The target is the sporulation transcriptional regulator SpoIIID from Bacillota.

Target sequence: MNDHIYQRVIDIARYIASTKATVRAAAEKFGVSKSTVHKDVTERLGAVHAGLYAEVQEVLQYNKEVRHLRGGDATRRKYKG

Starting antibody Fv, with heavy (H:) and light (L:) chains each numbered sequentially: VH: QVQLQESGPGLVKPSETLSLTCTVSGFSVKSATWHWVRQAPGKGLEWLGVIIKLGDWYYNTPFTSRLTISVDTSKNQFSLKLSSVTAADTAVYYCARESETELDHWGQGTLVTVSS VL: EIVLTQSPDFQSVTPKEKVTITCRASQSVSKYLHWYQQKPDQSPKLLIKHATTLASGIPSRFSGSGSGTDFTLTINSLEAEDAATYYCQQMYEIPMTFGQGTKLEIK

Computed backbone of the complex, before any changes:
Amino acid sequence: MNDHIYQRVIDIARYIASTKATVRAAAEKFGVSKSTVHKDVTERLGAVHAGLYAEVQEVLQYNKEVRHLRGGDATRRKYKG
Amino acid sequence: QVQLQESGPGLVKPSETLSLTCTVSGFSVKSATWHWVRQAPGKGLEWLGVIIKLGDWYYNTPFTSRLTISVDTSKNQFSLKLSSVTAADTAVYYCARESETELDHWGQGTLVTVSS
Amino acid sequence: EIVLTQSPDFQSVTPKEKVTITCRASQSVSKYLHWYQQKPDQSPKLLIKHATTLASGIPSRFSGSGSGTDFTLTINSLEAEDAATYYCQQMYEIPMTFGQGTKLEIK
Repeated sequence: MNDHIYQRVIDIARYIASTKATVRAAAEKFGVSKSTVHKDVTERLGAVHAGLYAEVQEVLQYNKEVRHLRGGDATRRKYKG
Repeated sequence: QVQLQESGPGLVKPSETLSLTCTVSGFSVKSATWHWVRQAPGKGLEWLGVIIKLGDWYYNTPFTSRLTISVDTSKNQFSLKLSSVTAADTAVYYCARESETELDHWGQGTLVTVSS
Repeated sequence: EIVLTQSPDFQSVTPKEKVTITCRASQSVSKYLHWYQQKPDQSPKLLIKHATTLASGIPSRFSGSGSGTDFTLTINSLEAEDAATYYCQQMYEIPMTFGQGTKLEIK
């Protein structure tokens, strides 16, 4: 296990879970590609932290559902649970 | 029917490498996440490590310097190597498949004794 | 790492009685708590997944409850074949850990 990869996966996941960031925003924040962020939180995270994985997947699903609406109004008015 | 079967030497000398293979049938080894768990005689269950679909691996802290988990897709197997063994490594070793965080399929287990 | 503490360590029970085994986690594991049954000389068998969901093929006398830190396995009418050791396990985060086990014997 590469400790740097483990730590990166956890740090990205906590950032997304706490800030509701998109994959793009996380990629910019952490200086990695969007594909790296996506792989970290979809394929690596579940094996190391199921709890964070579940939280992050909810954020990613919400962001996916509202992306075509674009804007803060969509975020405030389209929240589900 | 997914089935897992451990195989390997039942007796290993101290300081040598314990090597086990889990043969998977009824399912592709590259399509799931696989674990090794052991149980010393009369003791509880101890997680050793995991290998995920993409070949990434994560080991329990006490074993990070001695443990290697690998996959052989051509034989539909995954394997365990534990180097520098002592009597404390005597245990029944199980391979297991992870489903949705639970271990839903286990091998029958194989006893490995470390003795001089 | 997350420590799981089971209670009791051992219980001698009469058939048909209700049995309750508890598992307490040192921190929240959400619903990622699973229960296994292990009979002598056998591999563990999954009983309950995600705290409350009965695994395939498991009799309905088994049930699980709880979330977070406090979990319970219940056997509502004990049968002789239920004599075994029971383990809880968390899969919330690595290292994945097990409770120390609860041994049930028949009186």

Every structure and outcome here is a computed prediction, not a laboratory measurement.

## Variant 1

The replacement is Y to A at position L:92, and the result is predicted to bind far more loosely than the running best, here the starting design. In CDR-L3, L:Y92 rests against target H49 and G51 and forms a backbone hydrogen bond with A50. Alanine retains the backbone, yet no reliable binding mode emerges, suggesting that the side chain matters.

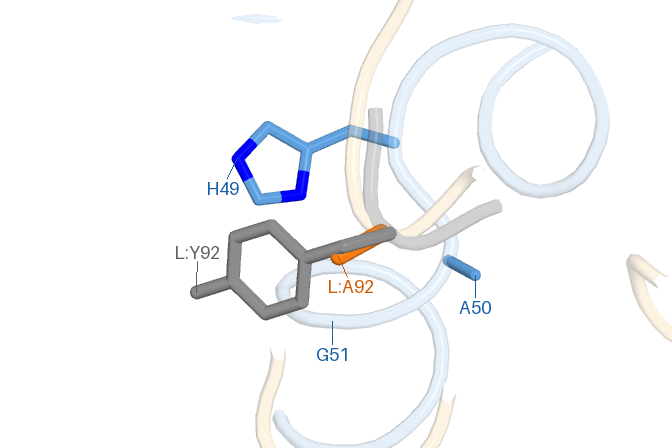
Y to A at L:92, overlaid on the earlier pose, with the old side chain gray, the new one orange and target H49, A50 and G51 blue. Only one of the repeated predictions is pictured each time, with dashes for its possible hydrogen bonds; the text goes by what most predictions agree on, which may be fewer bonds.

## Variant 2

With Y to E at position L:32, predicted binding deteriorates. This CDR-L1 tyrosine lies against target A50, whereas the glutamate variant cannot be placed with confidence. A charged group is probably a poor partner for alanine's methyl.

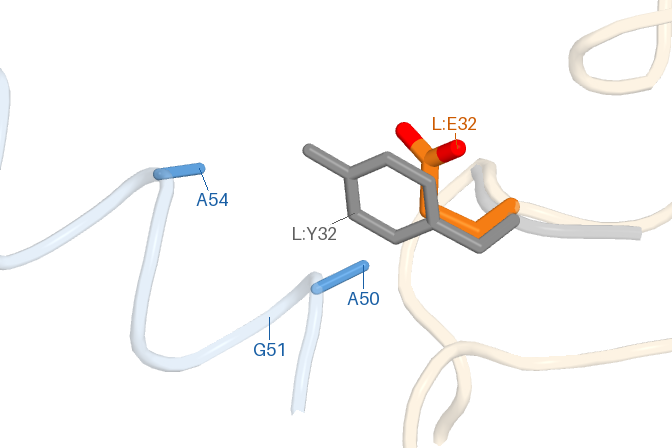
Y to E at L:32, overlaid on the earlier pose, with target A50, G51 and A54.

## Variant 3

The form with I to R at position H:52 is expected to grip the target far less tightly. The CDR-H2 isoleucine contacts target R44, and with arginine the docking becomes uncertain. Added length and repulsion between positive charges are plausible causes.

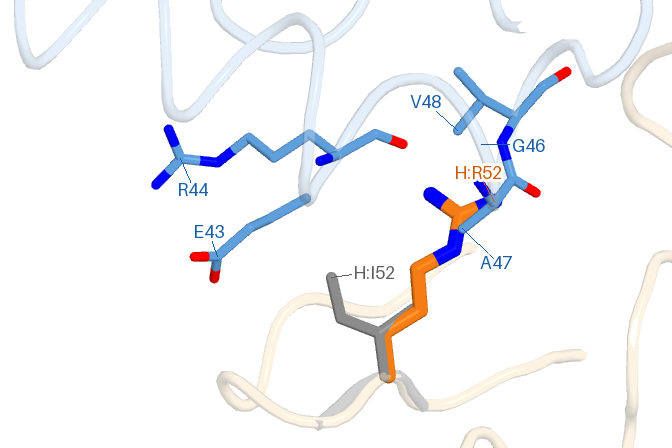
I to R at H:52, overlaid on the earlier pose, with target E43, R44 and A47.

## Variant 4

Next is Y to M at position H:58, which yields a much looser binder in the prediction. The CDR-H2 tyrosine sits against target V48, while methionine leaves the complex poorly defined. A flexible chain may be unable to stand in for a flat ring.

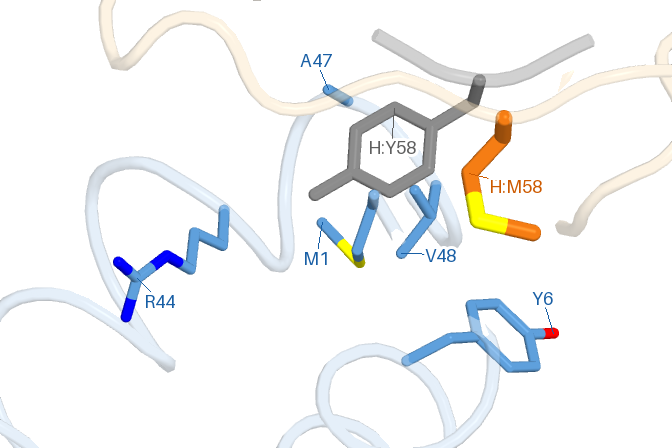
Y to M at H:58, with target M1, Y6, R44 and V48.

## Variant 5

With Y to L at position L:92, modelled binding falls sharply. The tyrosine's contacts with target H49, A50 and G51 give way to an uncertain arrangement, so hydrophobicity alone seems insufficient here.

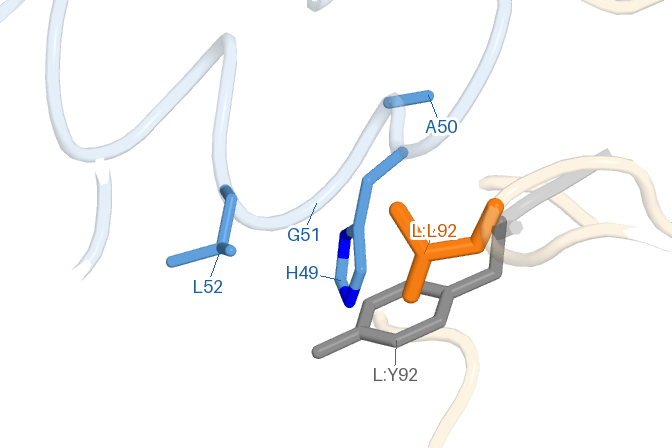
Y to L at L:92, overlaid on the earlier pose, with target H49, A50 and G51.

## Variant 6

The binder carrying Y to N at position L:32 has a far weaker predicted grip. The ring that covered target A50 is gone, and no dependable pose remains. Since neutral asparagine also fares badly, losing the ring probably matters more than gaining a charge.

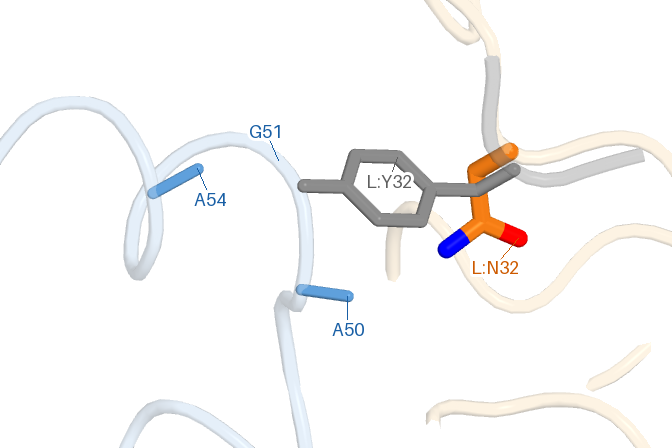
Y to N at L:32, with target A50, G51 and A54.

## Variant 7

Here the replacement is E to G at position L:93, and the computed result is a looser binder. The CDR-L3 glutamate leans on target H49 and hydrogen bonds to it, while the glycine variant has no clear placement. Glycine removes the side chain and may also make the loop too flexible.

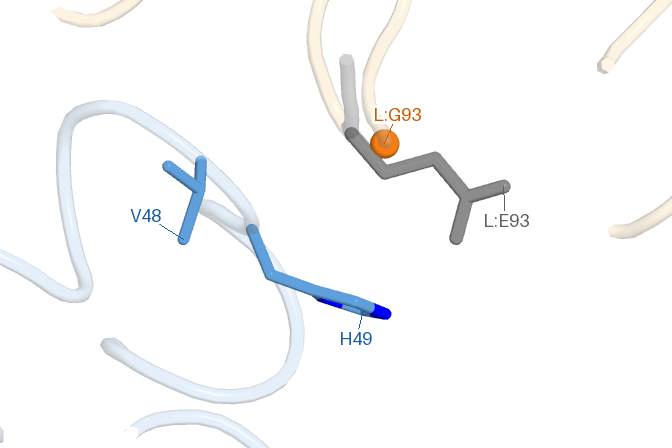
E to G at L:93, overlaid on the earlier pose, with target V48 and H49.

## Variant 8

With E to A at position L:93, predicted binding holds about steady. Alanine loses the hydrogen bond to target H49 but still touches that residue, which suggests that modest packing suffices without the charge. The running best keeps glutamate.

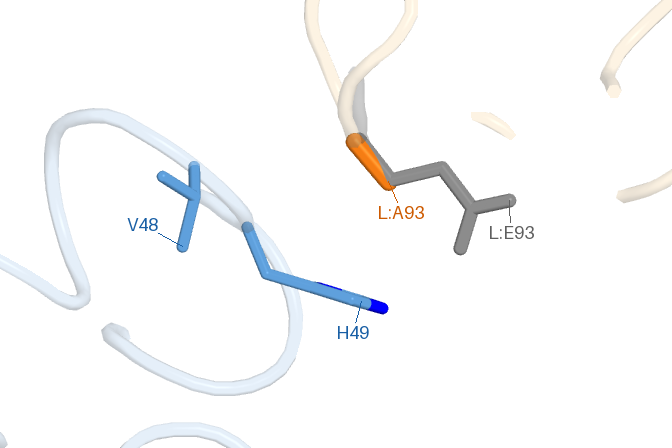
E to A at L:93, with target V48 and H49.

## Variant 9

The form with M to F at position L:96 is predicted to grip more tightly. This CDR-L3 methionine has no consistent target contact, and phenylalanine only grazes target A47. So small a contact does not readily explain the gain, though the ring might brace the loop. L:F96 enters the running best.

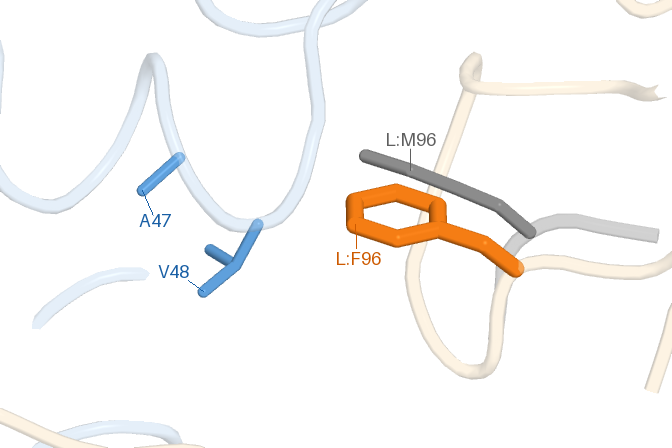
M to F at L:96, with target A47 and V48.

## Variant 10

Under evaluation is E to T at position L:93, modelled as binding about as tightly as the new running best. Threonine stays against target H49 but trades the hydrogen bond to it for one to the backbone of target V48. The exchange appears even and is not carried forward.

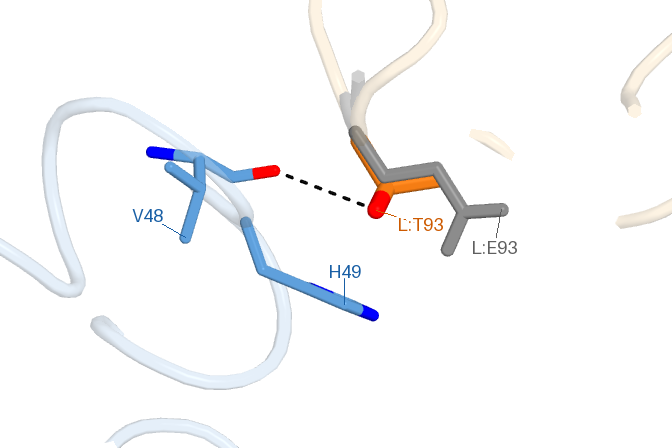
E to T at L:93, with target V48 and H49.

## Variant 11

With Y to D at position L:92, computed binding deteriorates greatly. A short, charged side chain replaces the ring beside target H49 and G51, and the docking becomes unreliable. As with alanine and leucine, the likely problem is the missing aromatic surface.

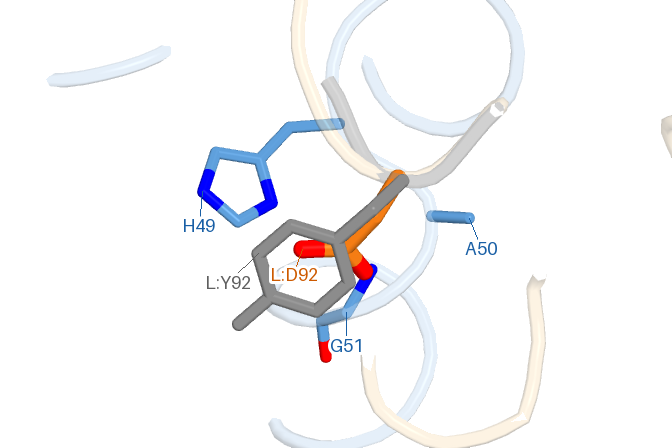
Y to D at L:92, overlaid on the earlier pose, with target H49, A50 and G51.

## Variant 12

The binder with E to Y at position L:93 is expected to hold the target far less tightly. Glutamate fits against target H49, but tyrosine yields no convincing complex. Given that alanine and threonine are tolerated, the ring is probably too bulky.

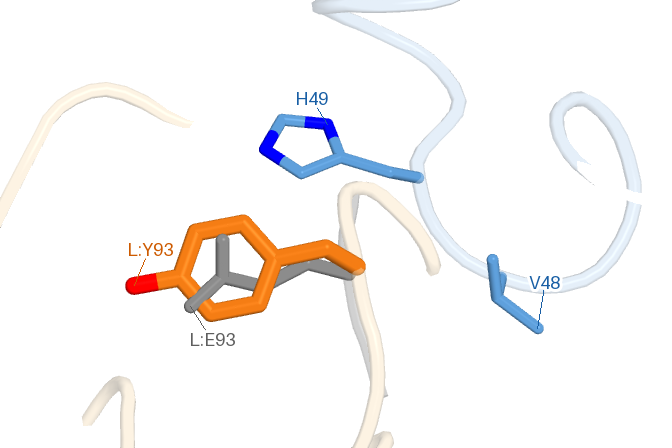
E to Y at L:93, with target V48 and H49.

## Variant 13

The replacement is L to F at position H:54, giving a looser predicted binder. In the running best, this CDR-H2 leucine touches target E43 and R44, and with phenylalanine the placement is uncertain. A larger nonpolar group may fit this charged patch poorly.

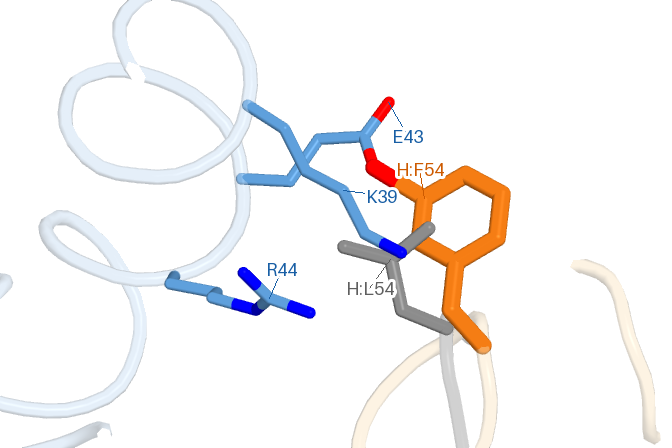
L to F at H:54, with target K39, E43 and R44.

## Variant 14

With D to S at position H:56, modelled binding drops steeply. The CDR-H2 aspartate lies against target R44 and forms a salt bridge with it. Neutral serine cannot pair charges, which probably explains why no trustworthy pose appears.

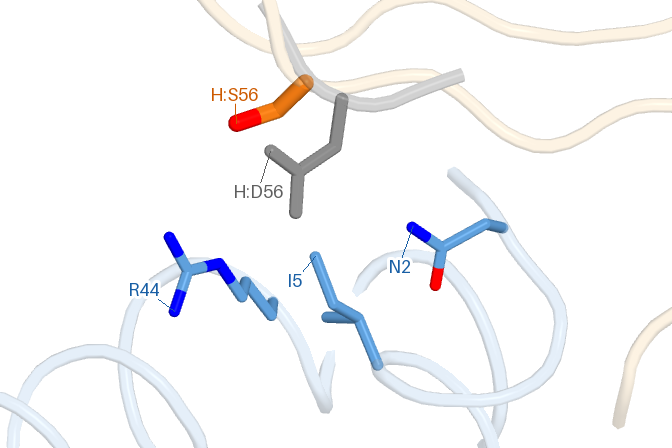
D to S at H:56, with target N2, I5 and R44.

## Variant 15

The form with Y to F at position H:58 has a tighter predicted grip. Phenylalanine keeps the contact with target V48 and adds others with N2 and Y6. Read alongside the methionine result, this suggests that the ring is valuable and settles better without its hydroxyl. H:F58 joins L:F96 in the running best.

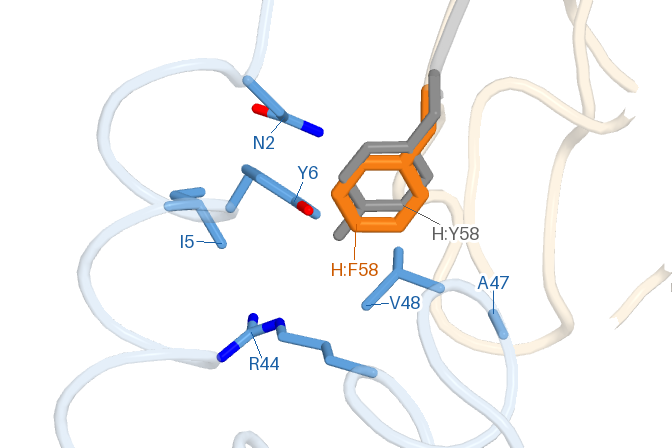
Y to F at H:58, with target N2, Y6 and V48.

## Variant 16

Here the replacement is L to N at position H:54, and the result is predicted to bind more tightly than the running best. Leucine touches target E43 and R44, whereas asparagine both contacts E43 and hydrogen bonds to it. A small polar group seems to suit this charged surface better than leucine or phenylalanine.

Neighbouring shifts may also contribute: H:F58 exchanges target N2 and Y6 for M1 and R44, and H:I52 loses its contact with R44. The replacement is kept.

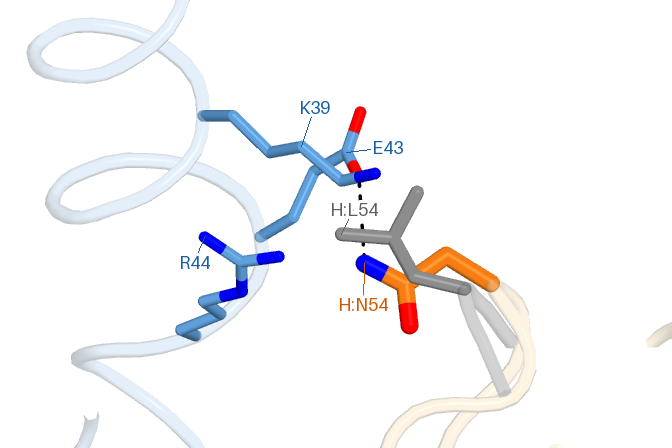
L to N at H:54, with target K39, E43 and R44.

## The resulting design

The best design overall combines L:F96, H:F58 and H:N54, and is predicted to bind far better than the start.

Final sequence: VH: QVQLQESGPGLVKPSETLSLTCTVSGFSVKSATWHWVRQAPGKGLEWLGVIIKNGDWFYNTPFTSRLTISVDTSKNQFSLKLSSVTAADTAVYYCARESETELDHWGQGTLVTVSS VL: EIVLTQSPDFQSVTPKEKVTITCRASQSVSKYLHWYQQKPDQSPKLLIKHATTLASGIPSRFSGSGSGTDFTLTINSLEAEDAATYYCQQMYEIPFTFGQGTKLEIK

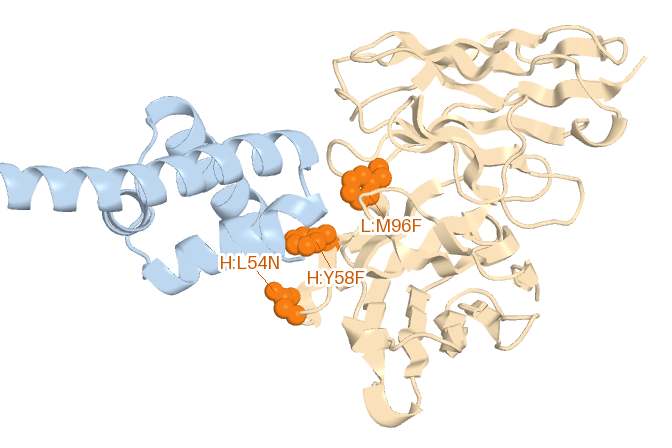
The final complex, with the target pale blue, the binder pale orange and side chains that differ from the start as orange spheres.

## What SpoIIID wants from a binder

The confidently modelled final interface rests mainly on CDR-H2 and CDR-L3. On the heavy chain, the predictions favor a small hydrogen-bonding side chain at H:54 for target E43, an acidic one at H:56 for R44, and phenylalanine at H:58 against M1, R44, A47 and V48.

On the light chain, they favor tyrosine at L:92 against target H49 and G51, and at L:32 against A50. Position L:93 accepts glutamate, alanine or threonine, and L:96 prefers phenylalanine to methionine despite little direct contact. H:W57 and L:I94 add packing and backbone hydrogen bonds with target M1 and V48, respectively, although their side-chain preferences are untested.

The predictions disfavor removing the rings at L:32, L:92 or H:58, placing arginine at H:52, or losing the charge at H:56. They also weigh against bulky aromatics at H:54 or L:93, and against glycine at L:93.